Student: The target is a DED domain-containing protein from Bdelloidea, possibly just one domain of it. Its sequence: MDQNSLRLRTLLIDIGDKLSNDDRITLGFLLADDVPRRDLDTIARDKRTSMNIIWETLINRQKITPENVDYLILRLENIRRMDLVRQLKQYSSTVKSGNPVVKSSTSSDLFNRIDP

The starting binder is a nanobody, numbered sequentially along its chain: QVQLVESGGGLVQPGGSLRLSCAASGRISSLYAMNWVRQPPGKGLEWVSGISGGGNFIVYADSVEGRFTIIRDNDKKMVYLQMTSLKTEDTAVYYCAKDHNIAILKSRGILSEGQGTQVTVSS

Structure prediction before any mutation:
Amino acid sequence: MDQNSLRLRTLLIDIGDKLSNDDRITLGFLLADDVPRRDLDTIARDKRTSMNIIWETLINRQKITPENVDYLILRLENIRRMDLVRQLKQYSSTVKSGNPVVKSSTSSDLFNRIDP
Amino acid sequence: QVQLVESGGGLVQPGGSLRLSCAASGRISSLYAMNWVRQPPGKGLEWVSGISGGGNFIVYADSVEGRFTIIRDNDKKMVYLQMTSLKTEDTAVYYCAKDHNIAILKSRGILSEGQGTQVTVSS
Repeated sequence: MDQNSLRLRTLLIDIGDKLSNDDRITLGFLLADDVPRRDLDTIARDKRTSMNIIWETLINRQKITPENVDYLILRLENIRRMDLVRQLKQYSSTVKSGNPVVKSSTSSDLFNRIDP
Repeated sequence: QVQLVESGGGLVQPGGSLRLSCAASGRISSLYAMNWVRQPPGKGLEWVSGISGGGNFIVYADSVEGRFTIIRDNDKKMVYLQMTSLKTEDTAVYYCAKDHNIAILKSRGILSEGQGTQVTVSS
């Protein structure tokens, strides 16, 4: 799994953990064309079920890719979870500017035998 | 702006049936769910059921599952609620709504999109 695919899945787990049960049902209405009803029914019936079954379906059907999360942004906007929209837009910005890694130590760190 | 008009309410005995209708004055986007909510006497709004734009995903509140059926006819711009095995606790004003957010529907207290239709279940 490449670094962007891992970052995407990590992000989706975090987003899923922040969705309320009402959010999950409401989002399910917006996913009905692209997610099998059986999976949506599972989410609607059992609030302890992880959203990961939904996320993997959307990834496998290429509705969400590491390079393009606009599908999910639009749907989270429609359910008024603008905090999650902002999180996805921040992710999208970092992917388009390249793979952000924590910068290596500055040159002062490399020069420096001084330990903090 | 789409206006929604509810009808089909009435007085019915426990165990009876009613079919509520929701007529839209214009096109309802097939991208949006349609919902039934109700307001029992002296209480806030309760979400009853929702149906996806294509009609292929339907969810019911636990209190009505197995007794109520939501139906959507996009060609006729209609949403229905078929109610059977009615109970006294189903007494309420029923509204249809196009709002996709169930949490917002629960918290607002009053829907602004229609006048609703009264259902009274009483012996």

Where do they meet?

Tutor: On a mostly helical surface, where the target's hydrophobic I25, F29 and L30 lie among acidic D22, D23 and D33. Binder A33, S52, F57, V59 and I102 start out gathered around target F29. All structures and binding effects here are predictions, not experimental findings.

Student: Does A33V+G54R+A103K leave binding intact?

Tutor: Yes, and predicted binding improves, making this the working design. Binder V33 keeps alanine's contact with target F29. Where glycine and alanine offered little, R54 forms a salt bridge with target D33, and K103 forms one with D23 while resting against D22. Elsewhere, binder D62 pairs with target K47, and N101 loses its hydrogen bond to target I79. Complementing the acidic surface probably helps, though no swap is isolated.

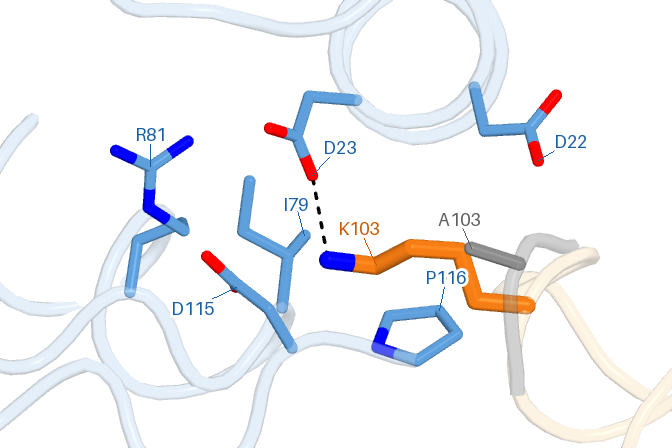
A103K near target D22 and D23, with the old side chain gray, the new one orange and target residues blue. Each close-up shows one of several predicted models, with close polar atoms joined by dashes; the text counts only contacts that most of the models share.

Student: What happens to affinity with N101L+I104Q?

Tutor: Predicted affinity falls sharply. Binder N101 lies against target T26, whereas leucine contacts I79 and R80. Position 104 only grazes target R80 either way. Other contacts shift too, with binder F57 losing target I43 and V59 losing A44, so the overall fit may suffer.

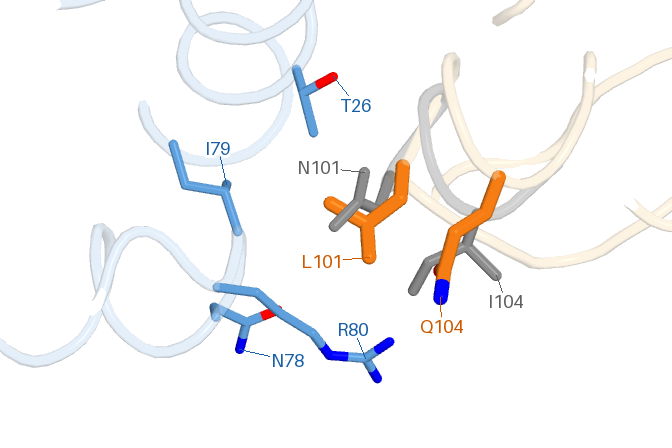
N101L+I104Q near target T26, I79 and R80.

Student: If G50Y+I102N were the only difference, would binding remain the same?

Tutor: No, it would be expected to decrease greatly, and no reliable pose emerges. Binder I102 nestles against target D22 and I25, its backbone hydrogen-bonding to T26. Asparagine offers less hydrophobic surface there, while tyrosine may crowd target F29, which binder G50 just brushes.

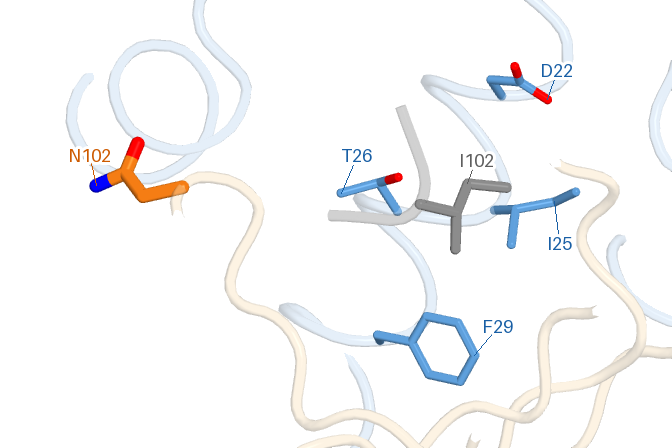
I102N overlaid on the earlier pose, near target D22, I25 and T26.

Student: Is the G50I+K103F candidate stronger than the working design?

Tutor: No, it is predicted to be much weaker, with no dependable placement. Phenylalanine cannot reproduce binder K103's salt bridge to target D23, and isoleucine adds bulk near target F29. Either could be responsible.

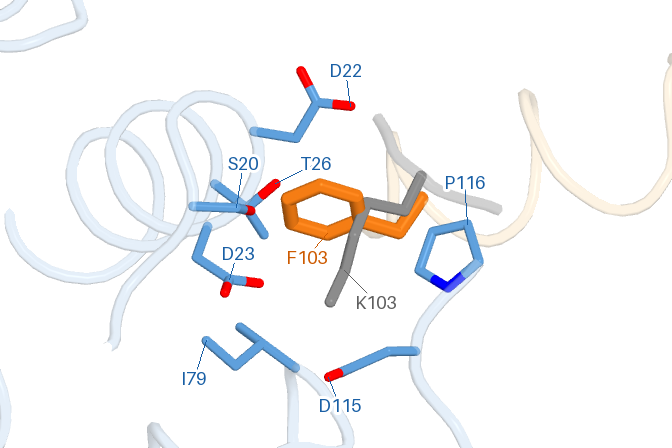
K103F overlaid on the earlier pose, near target D22 and D23.

Student: After G50A+I102D+K103M, does binding go down?

Tutor: Yes, modelled binding goes far down, and the new contacts are uncertain. Binder position 102 would bring a negative charge toward target D22 just as 103 loses the positive charge that pairs with D23. That mismatch could suffice, so even small alanine at 50 cannot be judged separately.

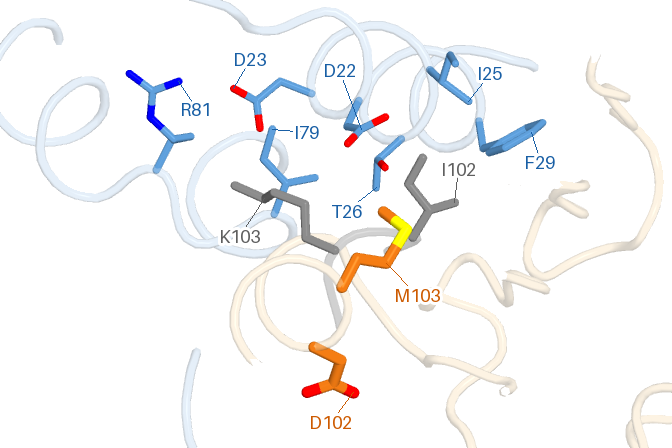
I102D+K103M near target D22, D23 and I25.

Student: Might H100Y+L111A make this a weaker binder?

Tutor: Not weaker; predicted to be stronger, in fact, and both swaps join the working design. Binder Y100 gives up histidine's hydrogen bond to target N78, but still packs against L30 and N78 and now reaches T26. The larger ring plausibly covers this patch better. Position 111 has no lasting target contact before or after, though it could contribute indirectly.

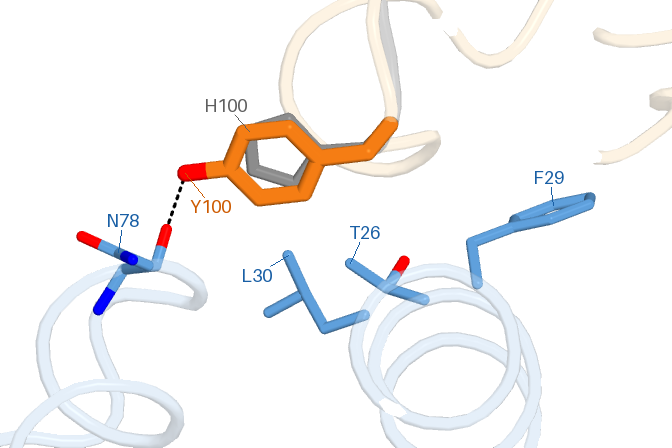
H100Y near target T26, L30 and N78.

Student: Does Y100F+I102P+K103A leave binding intact?

Tutor: No, it severely impairs predicted binding, leaving no trustworthy pose. Alanine removes binder K103's charge beside target D23. Proline constrains the backbone where I102 hydrogen-bonds to target T26, and phenylalanine drops Y100's hydroxyl. Their effects cannot be separated here.

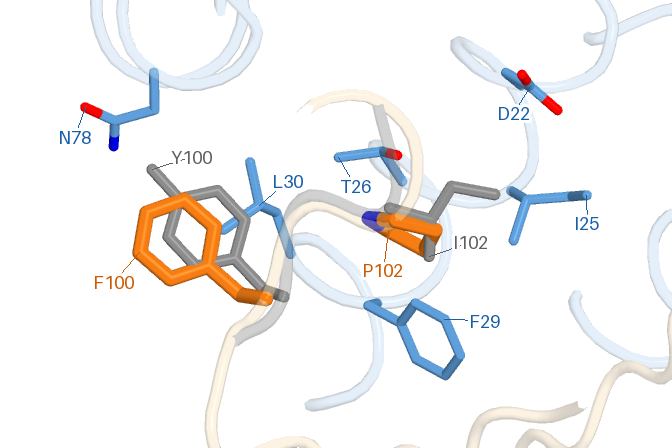
Y100F+I102P overlaid on the earlier pose, near target I25, T26 and L30.

Student: What happens to affinity when I51Y+R54K is introduced?

Tutor: Computed affinity falls steeply, and the pose is unresolved. Binder R54 both pairs with target D33 and hydrogen-bonds to the A32 backbone; lysine keeps the charge but has fewer hydrogen-bonding options. Binder I51 hardly reaches target F29, so tyrosine might instead disturb the nanobody's own packing.

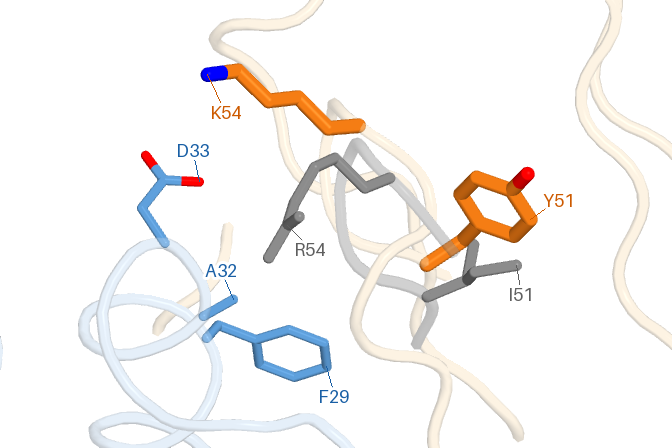
I51Y+R54K near target F29, A32 and D33.

Student: With only Y100F+I102G changed, would binding stay the same?

Tutor: No, the prediction is a large decrease, without a settled pose. Phenylalanine retains the ring that binder Y100 lays against target T26, L30 and N78. Glycine removes the side chain covering target D22 and I25 and may loosen the loop, making it the likelier cause.

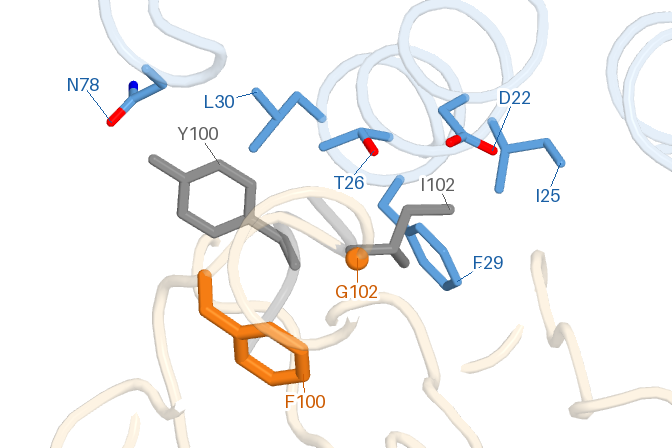
Y100F+I102G near target D22, I25, T26 and L30.

Student: Is I58P+V59S+I104L stronger than the working design?

Tutor: No, it is modelled as far weaker, and its placement is unclear. Binder V59 covers target I25 and A44, a nonpolar patch that serine probably suits poorly. Binder I58 and I104 only skim the target, although proline at 58 could distort the strand carrying F57 and V59.

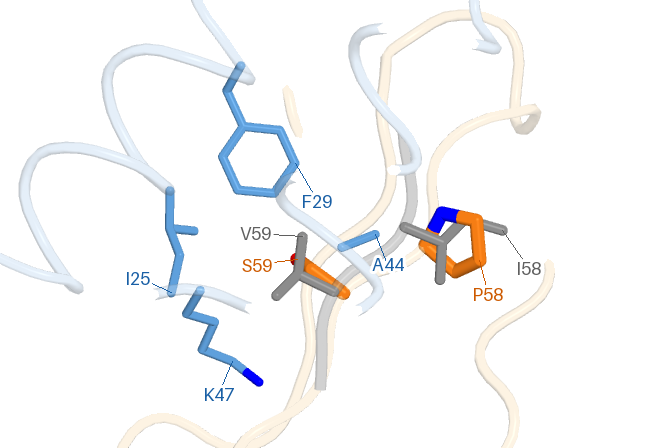
I58P+V59S overlaid on the earlier pose, near target I25, A44 and K47.

Student: After Y32P+G109P, does binding go down?

Tutor: No, predicted binding goes up instead, and both swaps enter the working design. Neither position holds a target contact before or after, and binder E65 loses a salt bridge to target K47, so the contacts don't explain the gain. The prolines might stiffen the loops in a useful shape.

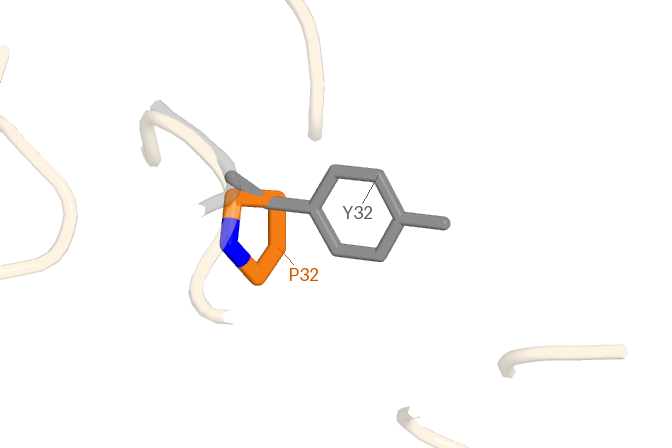
Y32P, with no target residue close enough to be drawn.

Student: Would N101T+I102P make this a weaker binder?

Tutor: Yes, much weaker by prediction. Threonine keeps binder N101's contact with target T26 and adds F29. Proline still meets target I25, but loses D22 and the backbone hydrogen bond to T26. Binder Y100 also slips off target T26, suggesting that the loop sits less well.

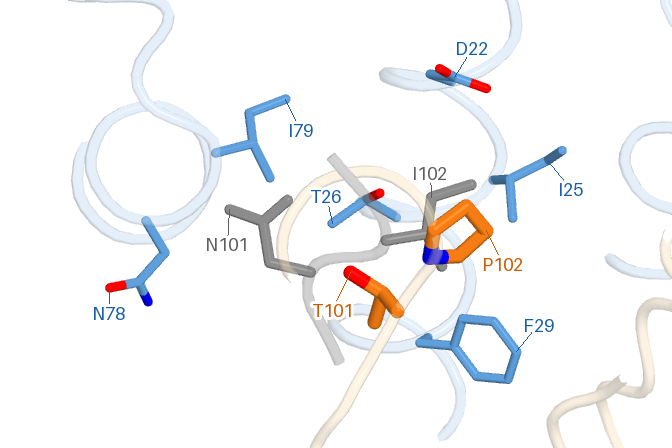
N101T+I102P near target I25, T26 and F29.

Student: Does G50P+G55Y leave binding intact?

Tutor: No, computed binding is badly impaired, with no credible pose. Binder G50 only grazes target F29 and G55 has no regular partner, so existing contacts explain little. Glycine allows tight spaces and unusual backbone angles, which either position may need.

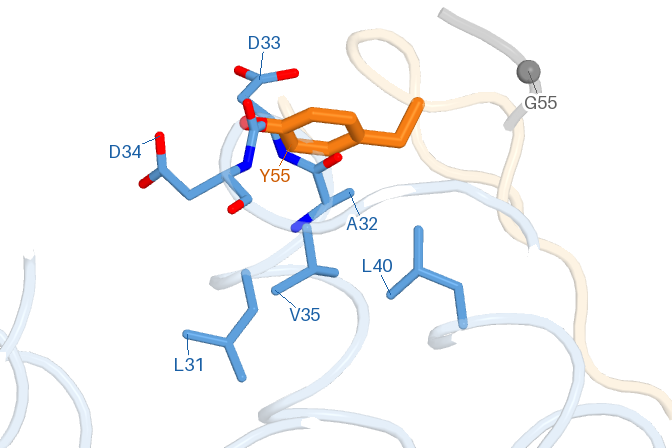
G55Y overlaid on the earlier pose, near target A32 and D33.

Student: What happens to affinity with I102L+K106V?

Tutor: Expected affinity drops sharply. Leucine keeps target I25 and the backbone bond to T26, trading D22 for F29. Valine loses binder K106's salt bridge to target D22, and binder K103 stops packing there too. Disengaging from D22 is a plausible cause, and both swaps may contribute.

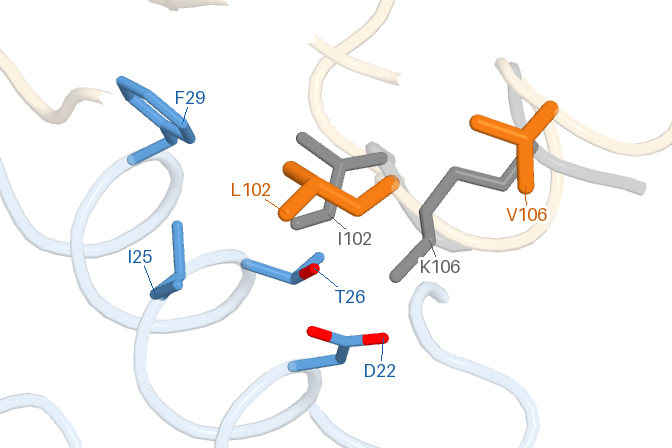
I102L+K106V near target D22, I25 and F29.

Student: If S52W+K106A were the only difference, would binding remain the same?

Tutor: No, predicted binding decreases greatly, and the pose is uncertain. Small binder S52 sits against target F29, where tryptophan may not fit. Alanine at 106 again removes the charge that pairs with target D22.

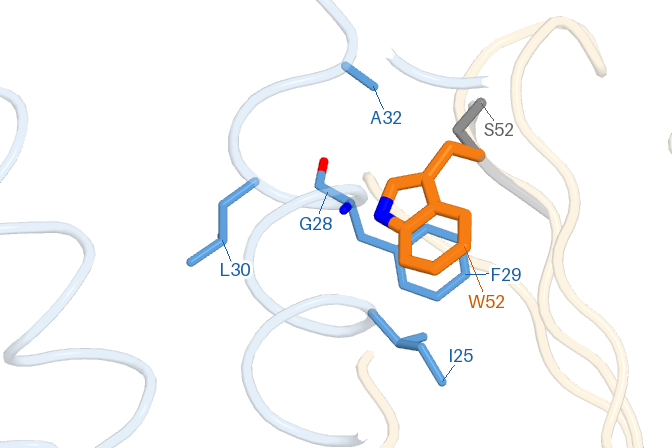
S52W overlaid on the earlier pose, near target G28, F29 and A32.

Student: Is the R54K+Y100F+I110L candidate a stronger binder?

Tutor: No, it is predicted to be about equivalent, so the working design stays. Lysine loses the bond to target A32 but keeps the D33 salt bridge, phenylalanine preserves tyrosine's contacts, and position 110 remains off the interface. This suggests that the accompanying swaps drive the earlier losses involving R54K or Y100F.

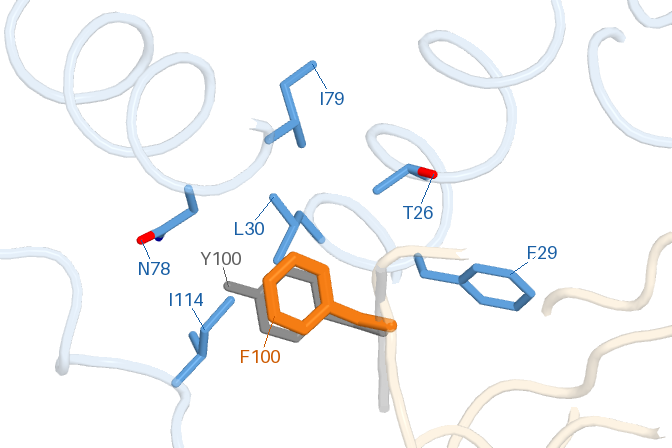
Y100F near target T26, L30 and N78.

Student: Does binding go down after G50R+I51V?

Tutor: Yes, modelled binding goes far down, with no reliable placement. Both original residues only brush target F29. Valine is a modest trim, so crowding by a long, charged arginine seems the likelier problem.

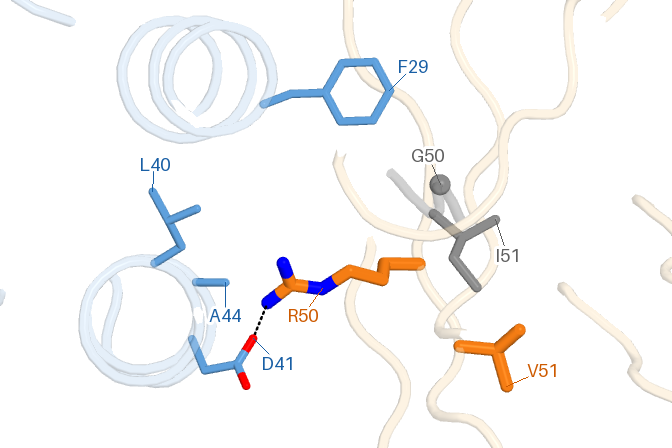
G50R+I51V near target F29, L40 and A44.

Student: Which design comes out best overall?

Tutor: The one carrying Y32P+A33V+G54R+H100Y+A103K+G109P+L111A. It is predicted to bind far better than the start, with a confidently modelled interface. Its sequence: QVQLVESGGGLVQPGGSLRLSCAASGRISSLPVMNWVRQPPGKGLEWVSGISGRGNFIVYADSVEGRFTIIRDNDKKMVYLQMTSLKTEDTAVYYCAKDYNIKILKSRPIASEGQGTQVTVSS

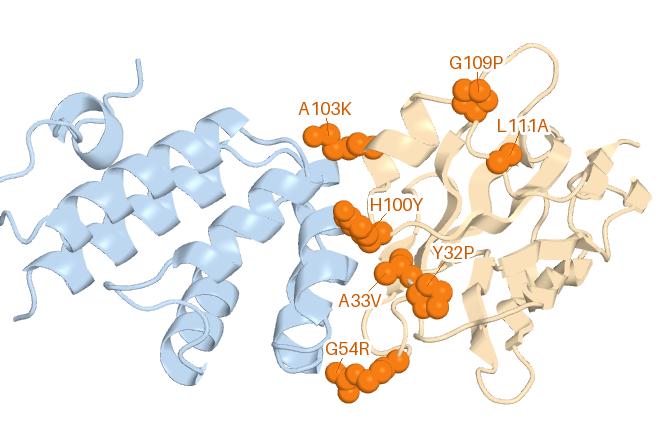
The final complex, with the target pale blue, the binder pale orange and side chains that differ from the start as orange spheres.

Student: So what does this target want from a binder?

Tutor: The predictions favor a snug nonpolar center. Binder V33, small S52 and aromatic F57 surround target F29, while V59 and I102 cover target I25, with I102's backbone bonded to T26. Tyrosine or phenylalanine at 100 suits the patch around target L30.

Around that center they favor complementary charges: binder arginine or lysine at 54 for target D33, K103 for target D23, K106 for target D22, and D62 for target K47.

They disfavor candidates that replace binder G50 or I102, remove the charge at 103 or 106, or add bulk at 51 or 52. Those swaps always come with others, so each warning is an inference.